# Fitting a minibinder to the ribonuclease P protein

A surface crowded with arginine and lysine invites an acidic partner, but where those charges lie beside hydrophobic side chains, a binder has to satisfy two kinds of chemistry at once. This was the problem posed by the ribonuclease P protein component from Cytophagales.

The target sequence: MSAYRLPKSGRLRGQKKIQELFKRGSSFYLQPFRVVFLKTTGTEAGHQVLFSVSKRDFKKATSRNRIKRLMKEAYRLNQNHISSLPELQIAYIYTAKEWPDFSLIQEKLIESFGRLKQYVEKS

The starting design, a helical minibinder of 89 residues: QRRERRKRLEREMDSLLDEFEERGLPENTPQGLELYVIAMDSFDEYVEALEESEDDDDDDDDDDDDEDEDEALEEFREVLDTLQDVLNQ

Predicted structure:
């Protein structure tokens, strides 16, 4: 009954892992996100995910942190949608100019899961 | 002191990232986007570590949260050095 818990390794951390993701990963745009992802052969207990918010449109760190928290919570609640996929490293970058509400973030995050499934199935 | 250090490092990051943006590095180079994202994430992780360790005292060193803050700070400083190195090239 641990399907609802984020794995301890669920956060993508470390400069080397982030560099590998951006160097070798694929990407797509799904408003309000730029999504970068990489299928890995690692031994982690699940997906490793990073959330980022553009400084260009949100100059205050507290504003970016608030949006990042919305994205993290939406992911935590919905991560089971992709739990059956091979292990991925994923970055979600919020690039919209508008303040999000949670419903929009959640809807688009779930939509991105469908896109991830399509990409992984084609490979 | 921790608040002043955080403010000083944030100003340093903002200046470096503003220069990245002026040069078009995040938009026009894959390595520029990568480093831009790393810097933003590392700063946000540092701020989160500060908030988790904050208990209205400034020098209590018996908490595991202070060790997490020190690790996040070290990682962030390394990223700032890397930003500066790239801009000096």
């Amino acid at each position: 009954m641990s399907a609802y818990r984020l794995p301890k390794s669920g956060r993508l951390r470390g400069q080397k892992k982030i560099q590998e993701l951006f160097k070798r990963g694929s990407s797509f745009y799904l408003q309000p996100f730029r999504v970068v992802f990489l299928k890995t052969t690692g031994t982690e207990a699940g997906h490793q995910v990073l959330f980022s918010v553009s400084k260009r449109d949100f100059k205050k760190a507290t504003s970016r942190n608030r949006i990042k928290r919305l994205m993290k919570e939406a992911y935590r609640l919905n991560q089971n949608h992709i739990s059956s996929l091979p292990e991925l490293q994923i970055a979600y970058i919020y690039t919209a100019k508008e303040w999000p509400d949670f419903s929009l973030i959640q809807e688009k995050l779930i939509e991105s899961f469908g896109r991830l499934k399509q990409y992984v199935e084609k490979s | 002191q921790r608040r002043e250090r955080r403010k000083r490092l944030e100003r340093e990051m903002d200046s470096l990232l503003d220069e990245f943006e002026e040069r078009g590095l995040p938009e026009n180079t894959p390595q520029g986007l990568e480093l831009y994202v790393i810097a933003m994430d590392s700063f946000d992780e540092y701020v989160e570590a500060l908030e988790e360790s904050e208990d209205d005292d400034d020098d209590d060193d018996d908490d595991d949260d202070d060790e997490d803050e020190d690790e996040a700070l070290e990682e962030f400083r390394e990223v700032l050095d890397t930003l500066q190195d790239v801009l000096n090239q």

All structures were predicted, and the effect of each substitution was inferred by computation rather than measured.

At the start, the binder's second helix made most of the contacts. Its Leu33 and Val37 rested against target Phe22, while its Glu45 formed salt bridges with target Arg11 and Arg13. Each candidate below was made from the best design so far.

## 1. Asp44 to Leu

What Asp44 to Leu produced was weaker predicted binding. Asp44, in the binder's second helix, had only grazed target Arg64 and Lys68. The leucine candidate could not be placed reliably on the target, so its contacts were unknown, but an acid plausibly suited those basic neighbours better than a hydrocarbon did.

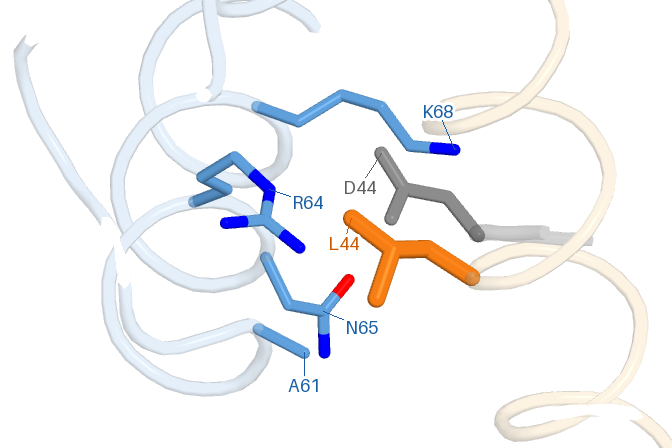
Binder Asp44 (gray) to Leu (orange), with target Ala61, Arg64, Asn65 and Lys68 in blue. The close-ups each come from a single predicted structure, whose polar contacts are dashed; only those that persist from model to model count as bonds in the text.

## 2. Glu45 to Gln

Computed against the starting design, Glu45 to Gln came out about level for binding. The amide gave up the charge that had paired this second-helix residue with target Arg11 and Arg13. No dependable arrangement emerged to explain why that cost so little, and the starting design stayed in place.

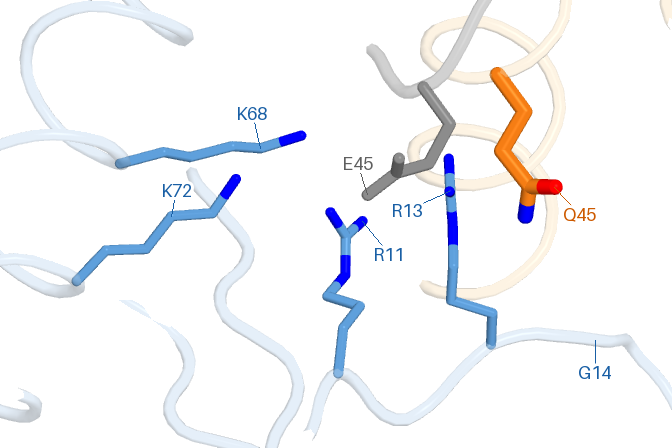
Binder Glu45 to Gln, with target Arg11, Arg13, Gly14, Lys68 and Lys72.

## 3. Asp41 to Asn

Judged against the starting design, the Asp41 to Asn candidate had a far firmer predicted hold. Aspartate, in the second helix, had lain against target Leu50; asparagine lay against Ile18 as the binder shifted. Stripping water from a charge is costly, so a neutral amide probably suited these hydrophobic surroundings better.

Binder Glu27 gained a hydrogen bond to target Ser54, and binder Tyr36 one to the backbone of Val53, while the first helix lost contacts with target Lys55. Asn41 was carried forward.

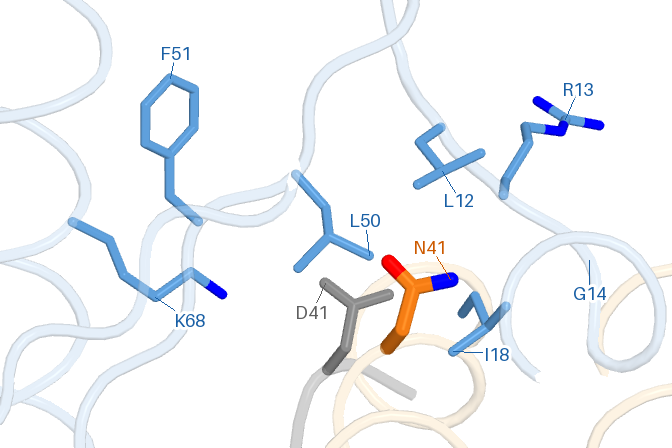
Binder Asp41 to Asn, with target residues including Leu12, Ile18 and Leu50.

## 4. Val79 to Ile

The change from Val79 to Ile was predicted to be strongly destabilizing for binding. Valine, in the third helix, had nestled against target Gln15, and the isoleucine candidate had no trustworthy placement. There may have been no room for an extra carbon, although the contacts could not establish this.

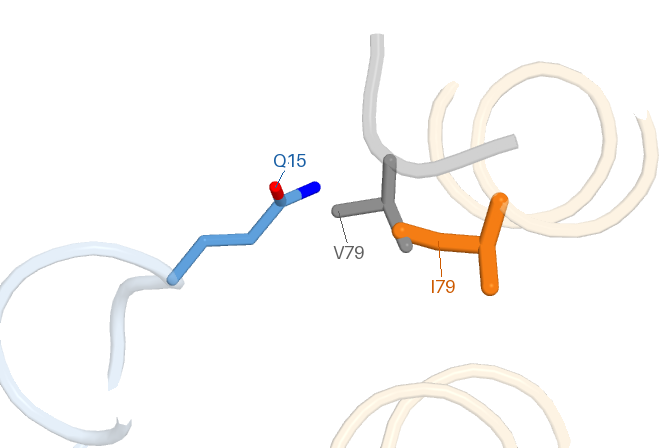
Binder Val79 to Ile, with target Gln15.

## 5. Asn28 to Thr

When Asn28 to Thr was introduced, predicted binding was severely impaired. From the loop before the second helix, asparagine had hydrogen-bonded to target Arg56. Threonine made no lasting contact, perhaps because its short, branched side chain lacked the reach. The hydrogen bonds from binder Glu27 and Tyr36 also disappeared, and renewed first-helix contacts with target Lys55 did not compensate.

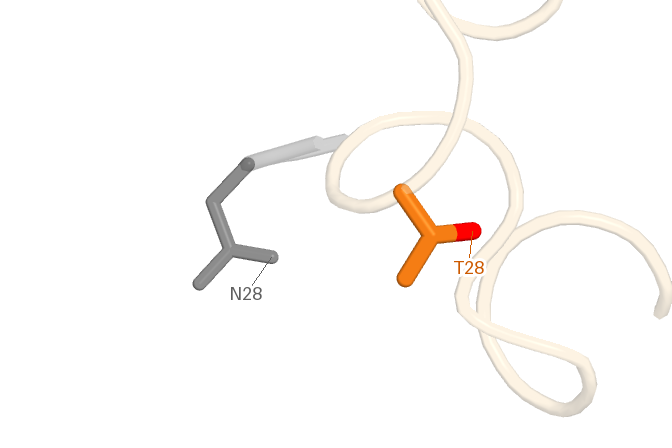
Binder Asn28 to Thr, with the old binder laid onto the new pose and no target residue near enough to draw.

## 6. Met40 to Glu

Met40 to Glu in the binder strengthened predicted binding. Methionine, in the second helix, had merely brushed target Arg64. Glutamate formed salt bridges with both Arg64 and Lys68 and a hydrogen bond to Ser52, which suggested that this spot was well arranged for a carboxylate.

The binder shifted again, restoring the contacts of its Leu17 and Asp18 with target Lys55 while its Glu27 left Ser54. Glu40 joined Asn41 in the best design so far.

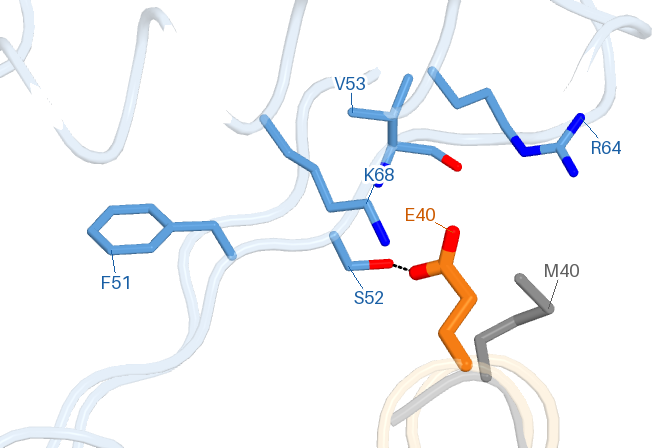
Binder Met40 to Glu, with target Phe51, Ser52, Val53, Arg64 and Lys68.

## 7. Asp18 to Thr

Asp18 to Thr produced essentially unaltered predicted binding and was not kept. In the first helix, a salt bridge to target Lys55 gave way to a glancing contact. Binder Asp14 switched from target Arg64 to Lys55, so a neighbouring acid may have covered the loss.

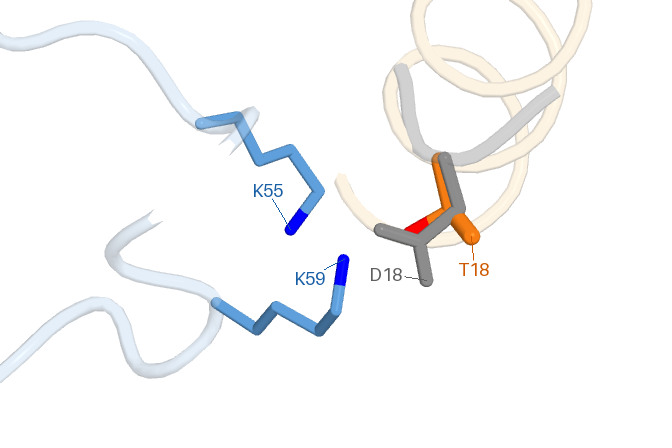
Binder Asp18 to Thr, with target Lys55 and Lys59.

## 8. Glu34 to Asp

Computed against the best design so far, Glu34 to Asp was unfavorable for binding. Glutamate had stretched from the second helix to target Gln19 and Phe22, whereas aspartate reached only Phe22. New salt bridges formed elsewhere, but binder Val37 left target Ile93 and binder Glu40 lost its hydrogen bond to Ser52. With the charge unchanged, length was the likely issue.

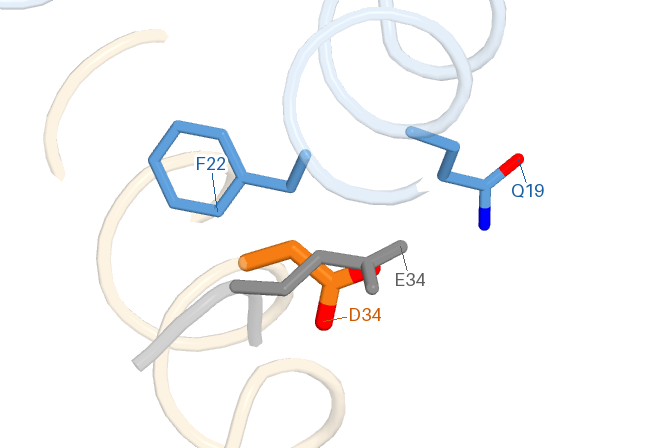
Binder Glu34 to Asp, with target Gln19 and Phe22.

## 9. Glu45 to Asp

Beside the best design so far, the Glu45 to Asp candidate's modelled hold was neither clearly firmer nor looser. The shorter acid still leaned on target Arg13 but lost a hydrogen bond to the backbone of Gly14, which apparently contributed little. Glu45 was retained.

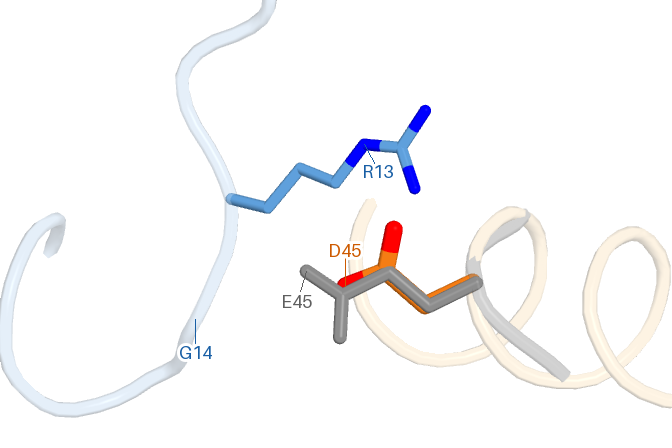
Binder Glu45 to Asp, with target Arg13 and Gly14.

## 10. Leu17 to Asp

For Leu17 to Asp, the computed verdict was a large destabilization of binding. Leucine, in the first helix, had lain along target Lys55; aspartate kept that contact and added a salt bridge. However, despite some other gains, binder Glu21, Tyr36 and Val37 lost their packing against target Arg56, Ser54 and Ile93, respectively. The new ion pair seemed to be worth less than the fit it disturbed.

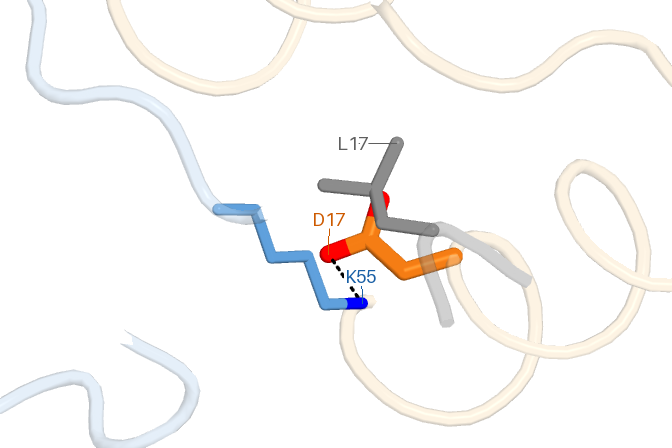
Binder Leu17 to Asp, with target Lys55.

## 11. Glu40 to Lys

Once Glu40 to Lys was introduced, predicted binding fell sharply. The substitution put a positive charge where glutamate had bridged target Arg64 and Lys68. Repulsion was the natural inference, though no reliable complex was obtained to show it.

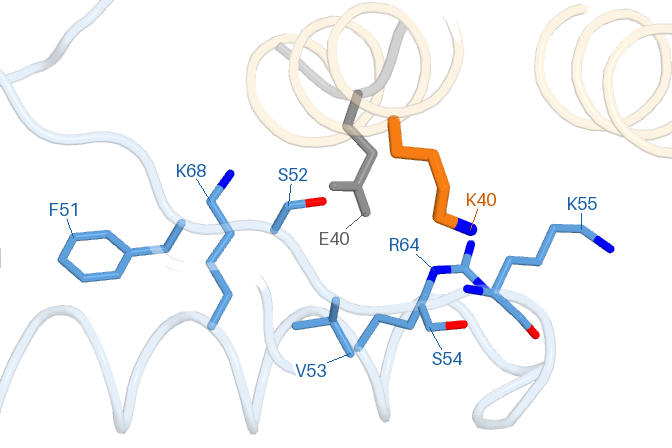
Binder Glu40 to Lys, with target residues including Ser52, Lys55, Arg64 and Lys68.

## 12. Leu33 to Tyr

Leu33 to Tyr in the binder's second helix greatly weakened modelled binding. Leucine had fitted against target Phe22 and Ile93, while tyrosine only skimmed Phe22 and Arg56. Binder Tyr36 also lost its hydrogen bond to the target backbone. The larger, rigid ring probably could not occupy leucine's hydrophobic niche.

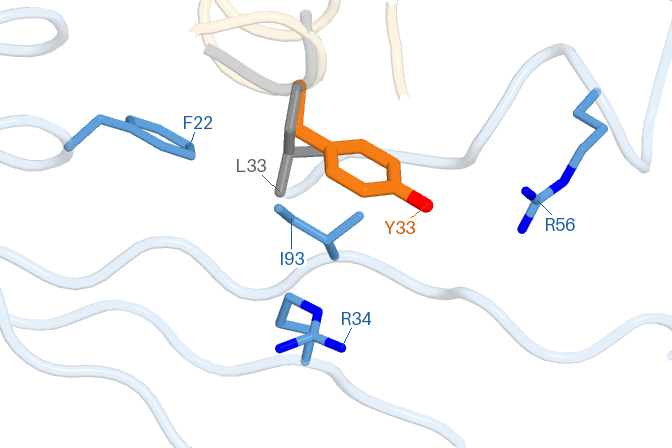
Binder Leu33 to Tyr, with target Phe22, Arg34, Arg56 and Ile93.

## 13. Leu17 to Arg

What Leu17 to Arg yielded was weaker predicted binding. Packing against target Lys55 was replaced by a positive charge close to target Arg64, and new salt bridges from binder Glu45 and Glu48 did not offset the change. Since charges of both signs had now fared worse than leucine, nonpolar contact appeared to be this position's useful contribution.

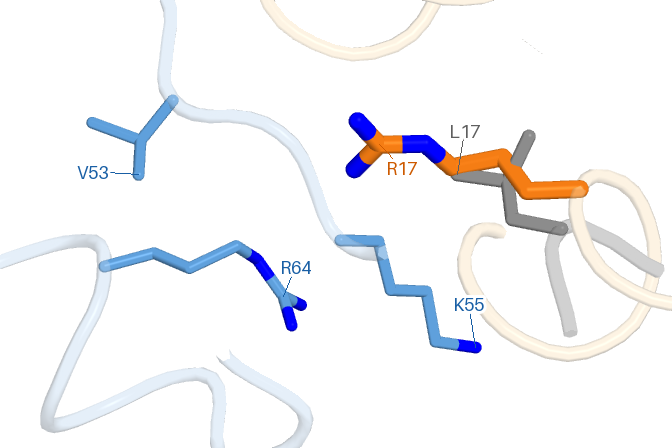
Binder Leu17 to Arg, with target Val53, Lys55 and Arg64.

## 14. Glu40 to Tyr

Compared with the best design so far, Glu40 to Tyr had a negative computed effect on binding. Tyrosine settled against target Lys55, giving up the hydrogen bond to Ser52 and both salt bridges. Aromatic packing seemed an inadequate replacement for that polar network.

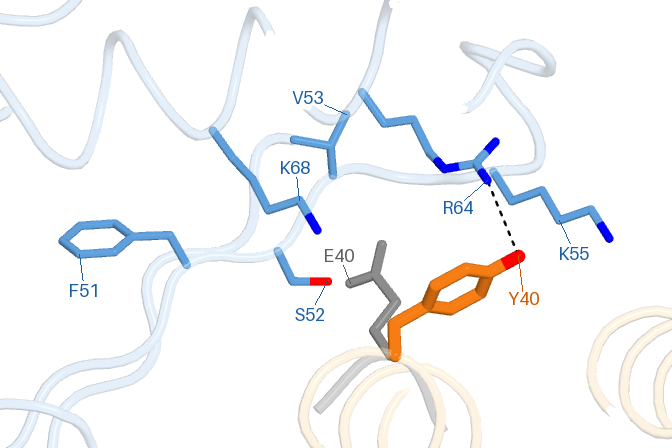
Binder Glu40 to Tyr, with target residues including Ser52, Lys55, Arg64 and Lys68.

## 15. Glu40 to Gln

Judged against the best design so far, the Glu40 to Gln candidate's predicted hold was far looser. Glutamine kept the hydrogen bond to target Ser52 and added one to the backbone of Val53, which binder Tyr36 released, but it could form no salt bridges. Because the two side chains are so alike in shape, this was the clearest sign that the negative charge mattered.

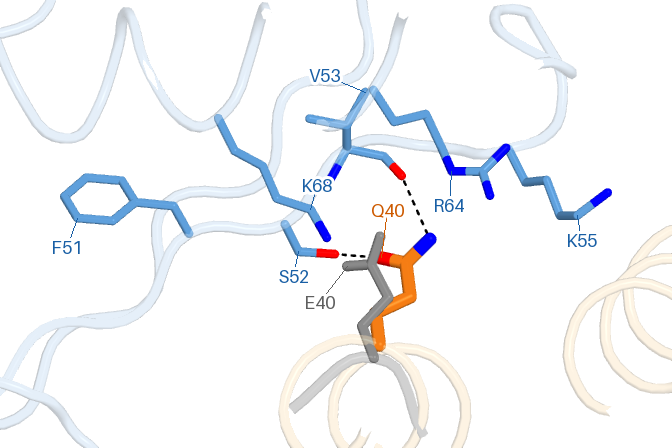
Binder Glu40 to Gln, with target residues including Ser52, Val53, Arg64 and Lys68.

## 16. Asn41 to Leu

The verdict on Asn41 to Leu was a steep loss of predicted binding. Asparagine had sat against target Ile18, and with leucine no credible bound arrangement was found. As asparagine had also outdone aspartate, the position seemed to call for a compact side chain that was uncharged yet polar.

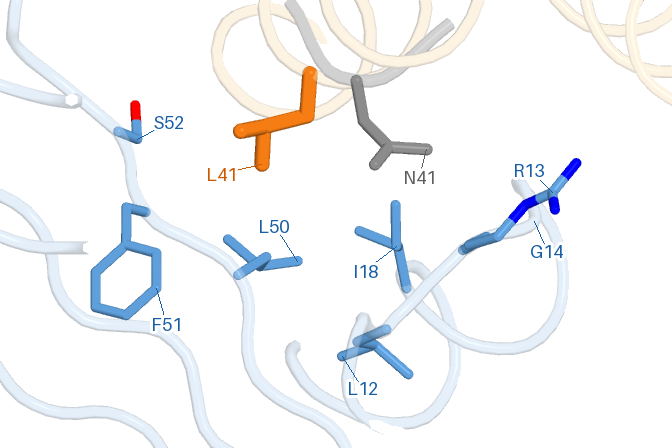
Binder Asn41 to Leu, with target residues including Leu12, Gly14, Ile18 and Leu50.

## 17. Pro30 to Trp

When Pro30 to Trp was introduced, predicted binding improved. Proline, at the start of the second helix, had made no consistent contact. Tryptophan spread across target Phe22, Ser27 and Val36 and hydrogen-bonded to the backbone of Phe22. Its broad ring and NH donor probably added more than was lost when binder Glu34 left target Gln19. Trp30 was kept.

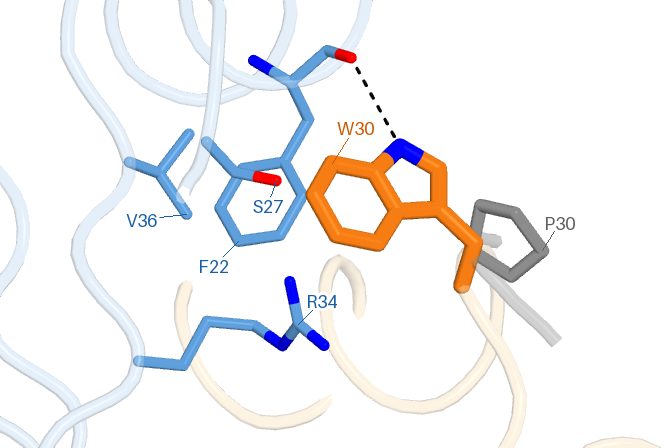
Binder Pro30 to Trp, with target Phe22, Ser27, Arg34 and Val36.

## The final design and its lessons

The best design overall combined Asp41 to Asn, Met40 to Glu and Pro30 to Trp. It was predicted to bind far better than the starting design, and its interface was modelled with confidence.

Its sequence: QRRERRKRLEREMDSLLDEFEERGLPENTWQGLELYVIAENSFDEYVEALEESEDDDDDDDDDDDDEDEDEALEEFREVLDTLQDVLNQ

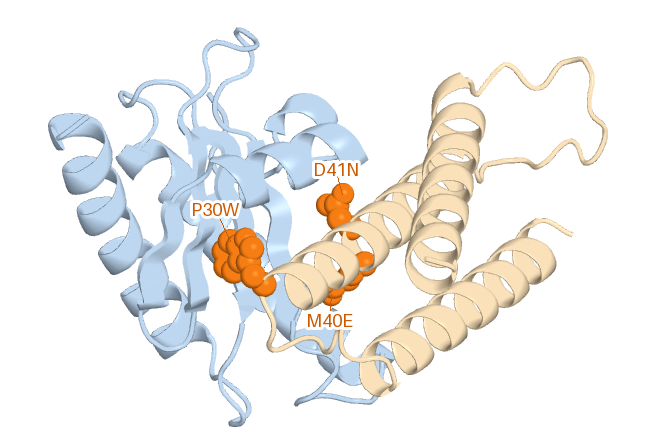
The final complex, with the target in pale blue, the binder in pale orange and the side chains that differ from the start as orange spheres.

The predictions favored a second helix whose chemistry matched the target position by position. At binder position 40 they preferred glutamate, which in the final complex paired with target Lys68 and hydrogen-bonded to Ser52 and the Val53 backbone. At position 41 they preferred neutral asparagine, which lay against target Ile18 and bonded to the Leu12 backbone. Around target Phe22, they favored the binder's broad Trp30, aliphatic Leu33 and long Glu34.

Outside that helix, the predictions favored keeping binder Asn28 for its hydrogen bond to target Arg56, Val79 beside target Gln15, and leucine at position 17. Binder positions 18 and 45 tolerated the substitutions tried, without benefit.

The things to avoid in the binder were losing or reversing the charge at 40, an acid or leucine at 41, either charge at 17, leucine in place of Asp44, extra bulk at 33 or 79, and shorter reach at 28 or 34. Basic as this target was, the predictions favored acids only where they met its charges without disturbing the fit, with neutral hydrogen bonding and close hydrophobic packing in between.